A tryptophan, the only one in its chain, sat on a helix beside a stretch of largely nonpolar strands. That was our site, and the target was a KaiB domain-containing protein from Megalocytivirus.

Here was the target's sequence: MCDRMYAILYCSAESQHCDRLLQRLSDDAAALVGITVVNVDSADTRLWLQKTRPTVTAVPTLEICYFDGAIDIHVGLDPVCSFLGI

And here was the starting design, a 93-residue minibinder: SDEPQSSFLKQIISNHFSNLQLELKLKILEGASEEEIEKVIDERLDYYADVLIHMAKEYDVDIDIILKYFFEVWAENPEYYEEVKKKVKERLQ

Predicted complex (target, then binder):
């Protein structure tokens, strides 16, 4: 059994793909359990993420952190929905 | 400034560390023994300690800064903060 520590969904209010993703999640609220949604629109947040998570270059992106140190990244509307089963 | 870092990391802490008090209240109403209550508390605080240590490593942030963020999110539970801080320091020795 894979122990997920936490998951982060990076979103932007300016992204149609993020709007569609969040709409699907509102239709299936169970899929959001254990996910922290982070809006990346402010300049300060973008600069900090460039320093700490340079691999996050697009939205939506789902990042899953596991207790064994593994990190899974799903980039784009279709890969994120496929992982979440939505 | 540290505002983007603190806002980001506090969101993770808040989202994943909530509801211990509610869980304990429900266990008490269900008739849980003192031993069962202490086990739930200890297991949850162990989990918090593990996540905080992982966050410090993952984001390359001093553990004392992570503990400060944890305290700020959980200011209403100072006794649990001290126990989590103790568990963190023990793991890092």
């Amino acid at each position: 059994m894979c122990d997920r520590m936490y998951a982060i969904l990076y979103c932007s209010a300016e992204s149609q793909h993020c709007d569609r993703l969040l709409q699907r999640l509102s239709d299936d609220a169970a899929a959001l359990v254990g996910i922290t949604v982070v809006n990346v629109d402010s300049a300060d947040t973008r600069l900090w993420l460039q320093k700490t998570r340079p691999t996050v270059t697009a939205v939506p992106t789902l990042e899953i952190c596991y207790f064994d140190g593994a990190i899974d990244i799903h980039v784009g509307l279709d890969p994120v929905c496929s992982f979440l089963g939505i | 400034s540290d505002e983007p870092q603190s806002s980001f990391l506090k969101q993770i802490i808040s989202n994943h560390f909530s509801n211990l008090q509610l869980e304990l209240k429900l266990k008490i109403l269900e008739g849980a023994s003192e031993e069962e209550i202490e086990k739930v508390i200890d297991e949850r605080l162990d989990y918090y300690a593990d996540v905080l240590i992982h966050m410090a490593k993952e984001y390359d942030v001093d553990i004392d800064i992570i503990l400060k963020y944890f305290f700020e999110v959980w200011a209403e539970n100072p006794e649990y903060y001290e126990e989590v801080k103790k568990k963190v320091k023990e793991r890092l020795q």

Every verdict on binding came from a prediction, as did every structure; nothing was measured. A script made each mutant from the best design so far, which I'll call the incumbent.

The first mutant put E58R and Y59F into the binder's second helix. The starting design had no reliable placement on the target, so neither old residue had contacts to report. Predicted affinity held about level, the placement stayed uncertain, and the start remained the incumbent.

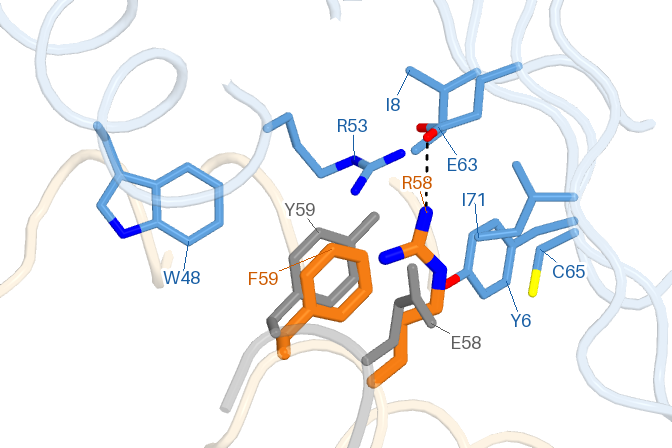
Binder E58R and Y59F near target Y6, W48 and R53, with old side chains gray, new ones orange and target residues blue. These views use one predicted model apiece and draw its polar contacts as dashes; the text follows the consensus of the predictions, so the two can differ.

Next came M55F, on the same helix, again with no contacts to go on. It was predicted to be neutral. Trading a flexible side chain for a ring left the binder unplaced, and the mutation was dropped.

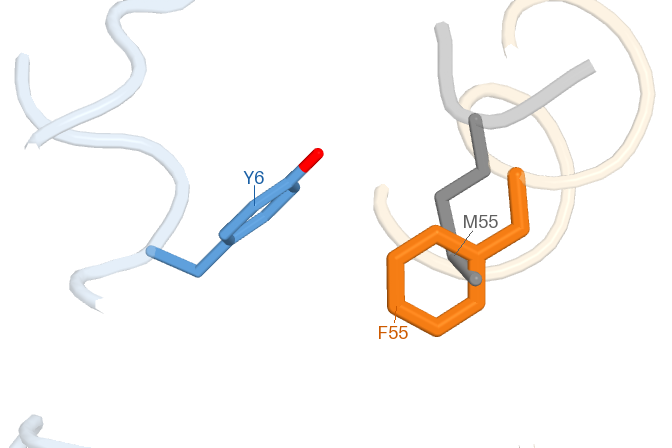
Binder M55F beside target Y6.

Then F8Y, on the first helix, was paired with V51M, on the second, neither old residue having a known partner. Predicted affinity rose sharply, and this became the incumbent. The binder now had a defined seat: its Y8 hydrogen-bonded to target Y10 and lay against V38 and W48, our tryptophan, while its M51 met target Y6 and F67. An added hydroxyl and a longer nonpolar reach may both have helped, but I couldn't separate them.

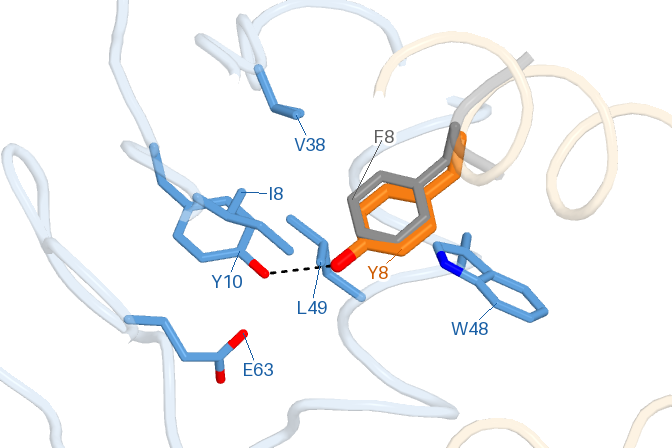
Binder F8Y among target Y10, V38 and W48.

R44N, Y47I and Y59R followed, all on the second helix. Binder R44 had grazed target M1; Y47 had touched target M1 and F67 and hydrogen-bonded to M5's backbone; Y59 had rested against target W48 and R53, hydrogen-bonding to the latter. The set was predicted to be strongly deleterious and was discarded. The placement became uncertain, perhaps because two rings were gone and an arginine faced an arginine.

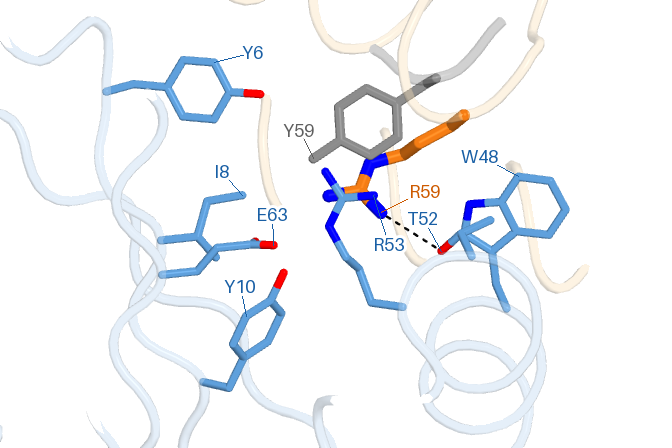
Binder Y59R near target W48, T52 and R53.

What about I12M, D50R and Y59E? Binder I12, on the first helix, had nestled among target Y6, I8 and T36. D50 had formed a salt bridge with target R4 and touched F67, and Y59 had leaned on target W48 and R53. Predicted affinity fell steeply, so the incumbent stayed. No dependable complex emerged; reversing a paired charge and putting a carboxylate against a tryptophan were both plausible costs.

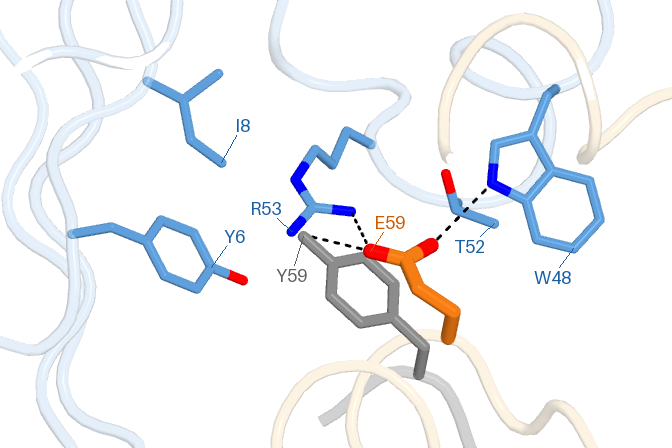
Binder Y59E near target Y6, W48 and R53.

Y47R came alone, replacing the binder ring that touched target M1 and F67 and bonded to M5's backbone. This was predicted to be beneficial, and it was carried forward. R47 kept only the F67 contact, but distant contacts shifted. Binder P4 reached target T45 and W48, Y8 switched its hydrogen bond from target Y10 to N39's backbone, and N15 let go of target I35 and T36. The gain may have come from that resettling.

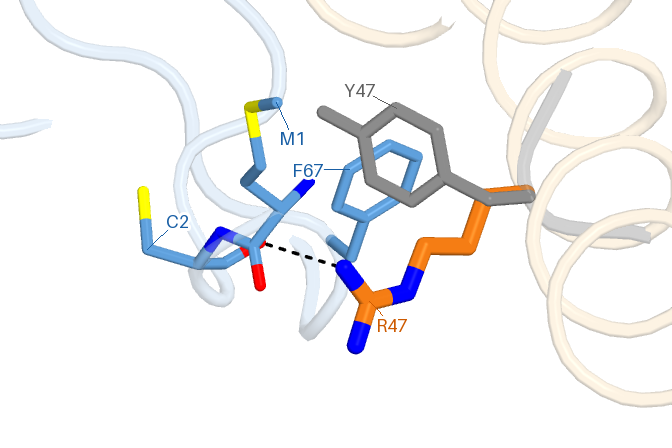
Binder Y47R near target M1, C2 and F67, with the old binder laid onto the new pose.

With E58K, we came to a second-helix glutamate that had made a salt bridge with target R53. Predicted affinity plunged, and the mutant was set aside. It had no trustworthy placement, most likely because attraction had turned into repulsion.

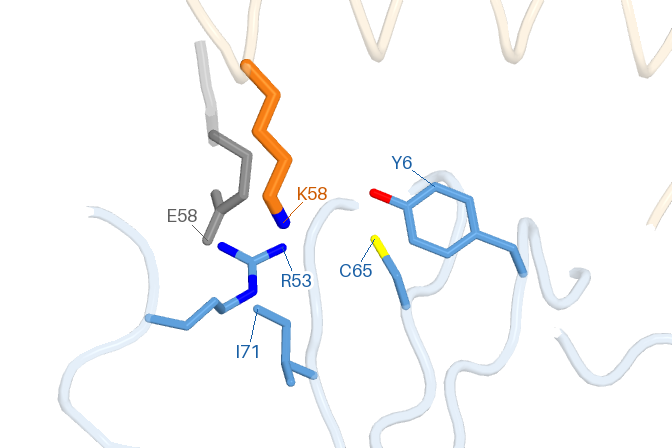
Binder E58K near target Y6, R53 and C65.

E76D shortened a binder loop residue with no lasting target contact. The prediction was neutral, leaving the incumbent in place. D76 found no partner either, which probably explained it, although binder R47 gained target D3 and Y59 lost its hydrogen bond to target R53.

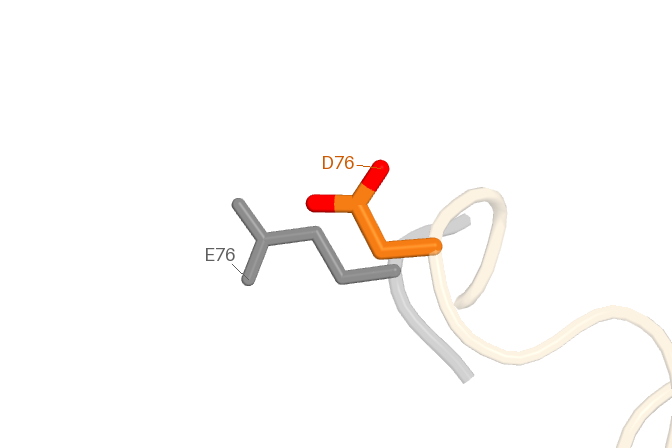
Binder E76D, with no target residue close enough to draw.

Now consider Q11Y, H16L and M51L. On the first helix, Q11 had touched target T36 and H16 had hydrogen-bonded to the backbone of target M5, a residue that binder M51 also contacted. Together they were predicted to be highly deleterious and were not kept. The binder lost its defined seat, possibly through crowding by the tyrosine or because leucine's side chain could not hydrogen-bond.

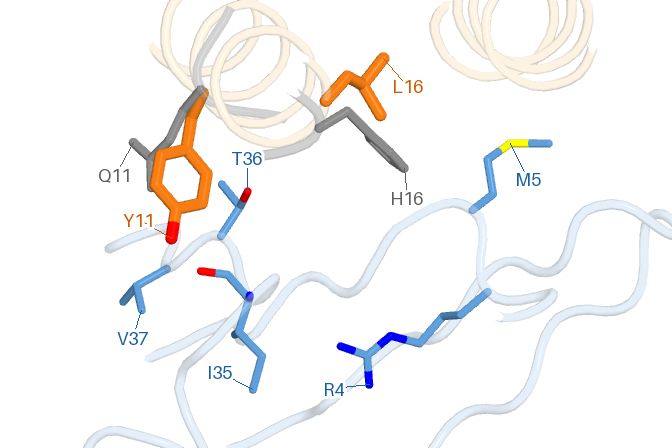
Binder Q11Y and H16L near target M5 and T36, with the mutant laid onto the earlier pose.

R44F and R47E exchanged two second-helix arginines, the former without a steady partner, the latter against target F67. Predicted affinity hardly moved, and the incumbent stood. E47 still touched F67; binder D50 joined it, L9 reached target W48, and H16 lost its bond to target M5. Apparently position 47 did not require a positive charge here.

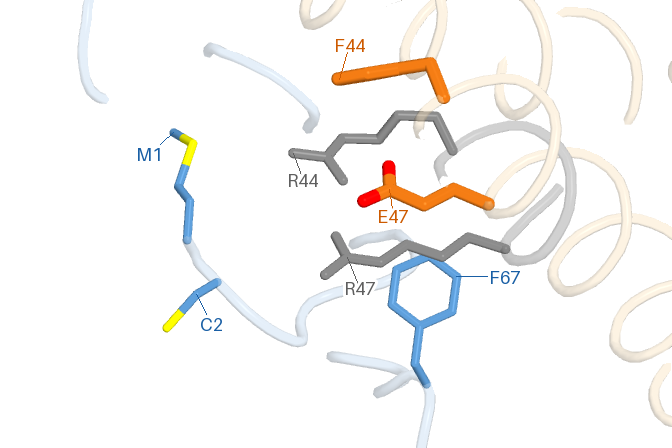
Binder R44F and R47E near target M1, C2 and F67.

R44Y changed just the unpartnered arginine. It was predicted to be neutral and was passed over. Binder H16 and D50 picked up target F67, but the tyrosine made no lasting contact, so it presumably had little to add.

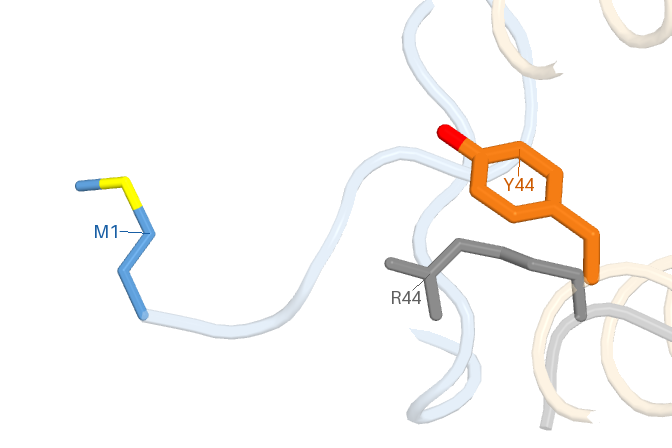
Binder R44Y beside target M1.

Another mutant combined P4Y, N15S and Y59H. Binder P4, in a loop, had touched target D44, T45 and W48. N15 had met target G34 and hydrogen-bonded to T36, while Y59 had lain against target W48, T52 and R53. A large fall in predicted affinity ruled it out. With no reliable complex to inspect, I could only suspect that the smaller residues at 15 and 59 gave up packing.

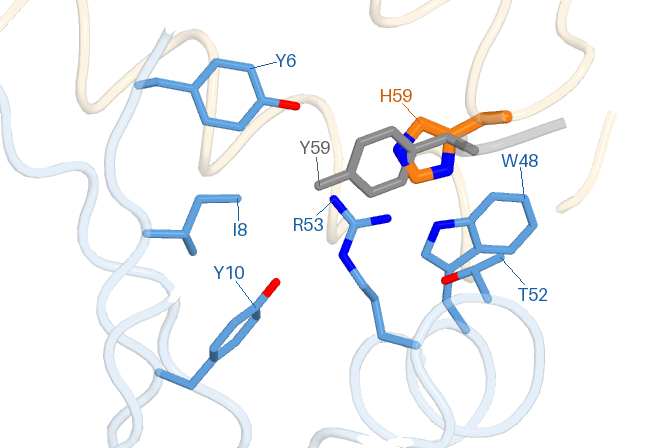
Binder Y59H near target W48, T52 and R53.

R44L brought us back to the second-helix arginine that lacked a steady partner. Predicted affinity dropped a long way, and the arginine stayed. The mutant could not be placed with confidence, a result the contacts did not explain.

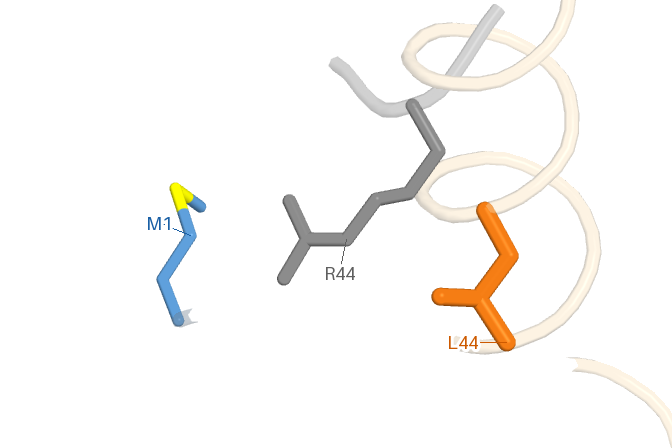
Binder R44L beside target M1.

Then came Q5K, I12Y and Y59F. On the first helix, Q5 had rested on target W48, and I12 on target Y6, I8 and T36. Binder Y59 had touched target W48 and T52 and hydrogen-bonded to R53. This trio was predicted to be severely deleterious and was abandoned. No clear placement survived; perhaps tyrosine was too bulky for the isoleucine's niche, though nothing isolated it.

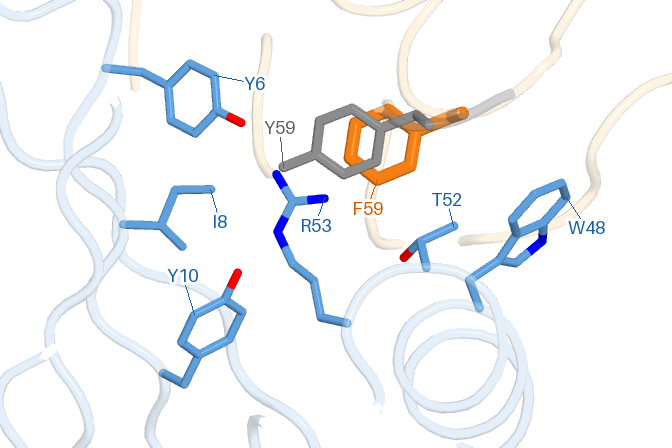
Binder Y59F near target Y6, I8 and W48.

N15F, R47L and M51F spanned both helices. Their old residues had touched target G34 and T36, F67, and M5, respectively. Predicted affinity fell heavily, leaving the incumbent unchanged. The complex became uncertain, possibly because N15's hydrogen bond was gone and two rigid rings needed room.

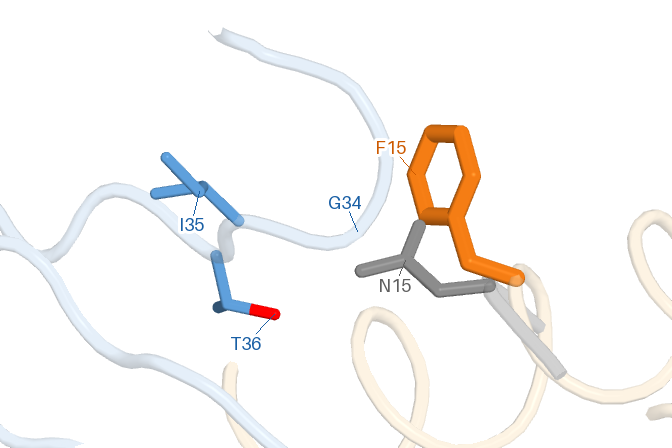
Binder N15F near target G34, I35 and T36, with the mutant laid onto the earlier pose.

What about S7A, Q11D and Y59F? On the first helix, S7 had no regular partner and Q11 had touched target T36. Binder Y59 still had target W48, T52 and its hydrogen bond to R53. Predicted affinity rose, and all three entered the incumbent.

D11 now hydrogen-bonded to target T36. F59 gave up the R53 hydrogen bond but nestled against target Y6, I8, W48 and R53, its backbone bonding to W48. Binder Y8 gained target T36 and H16 gained packing against target M5 and F67, while P4 lost target T45 and H54 lost target Y6. The new polar bond or the better-enclosed ring may have helped, but Y59F had also appeared in neutral and deleterious mutants, so it could not claim the credit.

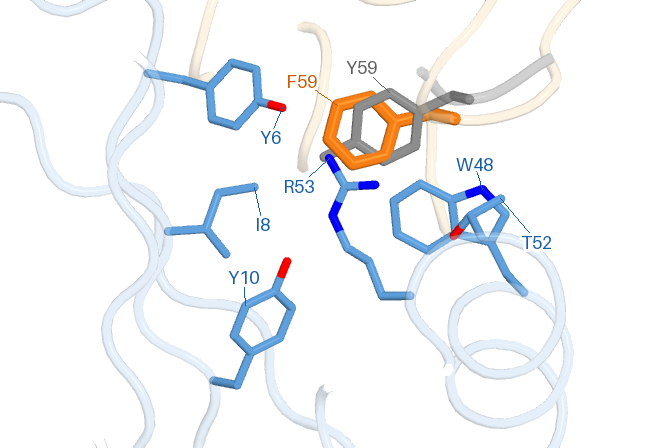
Binder Y59F among target Y6, I8, W48 and R53.

R44Y was tried on this incumbent too, where binder R44 now lay against target M1. This time it was predicted to be deleterious, and it was not retained. Y44 still touched M1, binder N15 gained a hydrogen bond to target T36, and R47 and H54 picked up target M1 and Y6, respectively. Those contacts did not account for the decline.

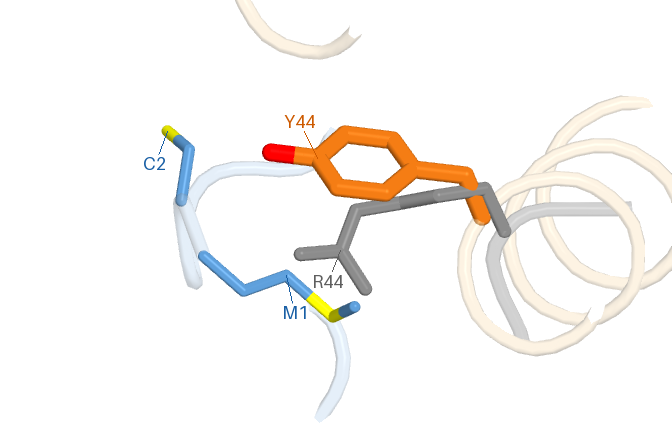
Binder R44Y near target M1 and C2.

So the best design carried S7A, F8Y, Q11D, Y47R, V51M and Y59F, with predicted affinity far above the start's. Its sequence was: SDEPQSAYLKDIISNHFSNLQLELKLKILEGASEEEIEKVIDERLDRYADMLIHMAKEFDVDIDIILKYFFEVWAENPEYYEEVKKKVKERLQ

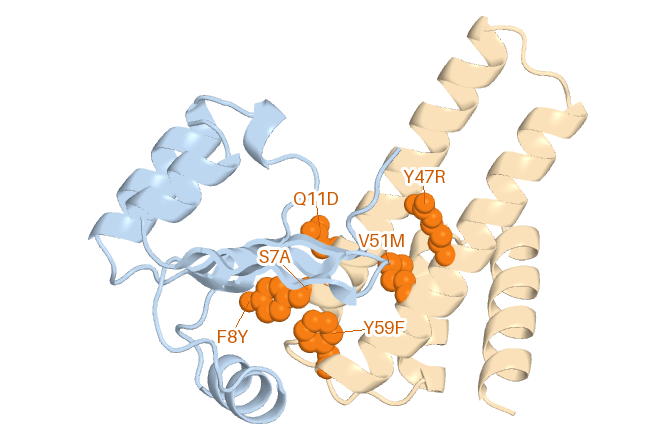
The whole final complex, target pale blue and binder pale orange, with side chains that differ from the start as orange spheres.

What did this target want? The predictions favored a nonpolar core supplied by two binder helices: tyrosine at 8 against target V38 and W48, with a hydrogen bond to N39's backbone; isoleucine at 12 and phenylalanine at 59 against target Y6 and I8; and flexible methionine at 51 against target M5 and F67.

Around that core, they favored polar partners: binder D11 for target T36, H16 for target M5's backbone and, most directly tested, an acid at 58 for target R53. Binder D60 paired with target K51. Arginine was preferred to tyrosine at binder position 47 and eventually paired with target D3, though glutamate had been tolerated alongside R44F.

The predictions argued against lysine at binder position 58 and leucine at 44, where arginine was safest. More tentatively, since these mutations came in groups, they disfavored a charge or histidine at 59 and bulky rings at 11, 12, 15 and 51.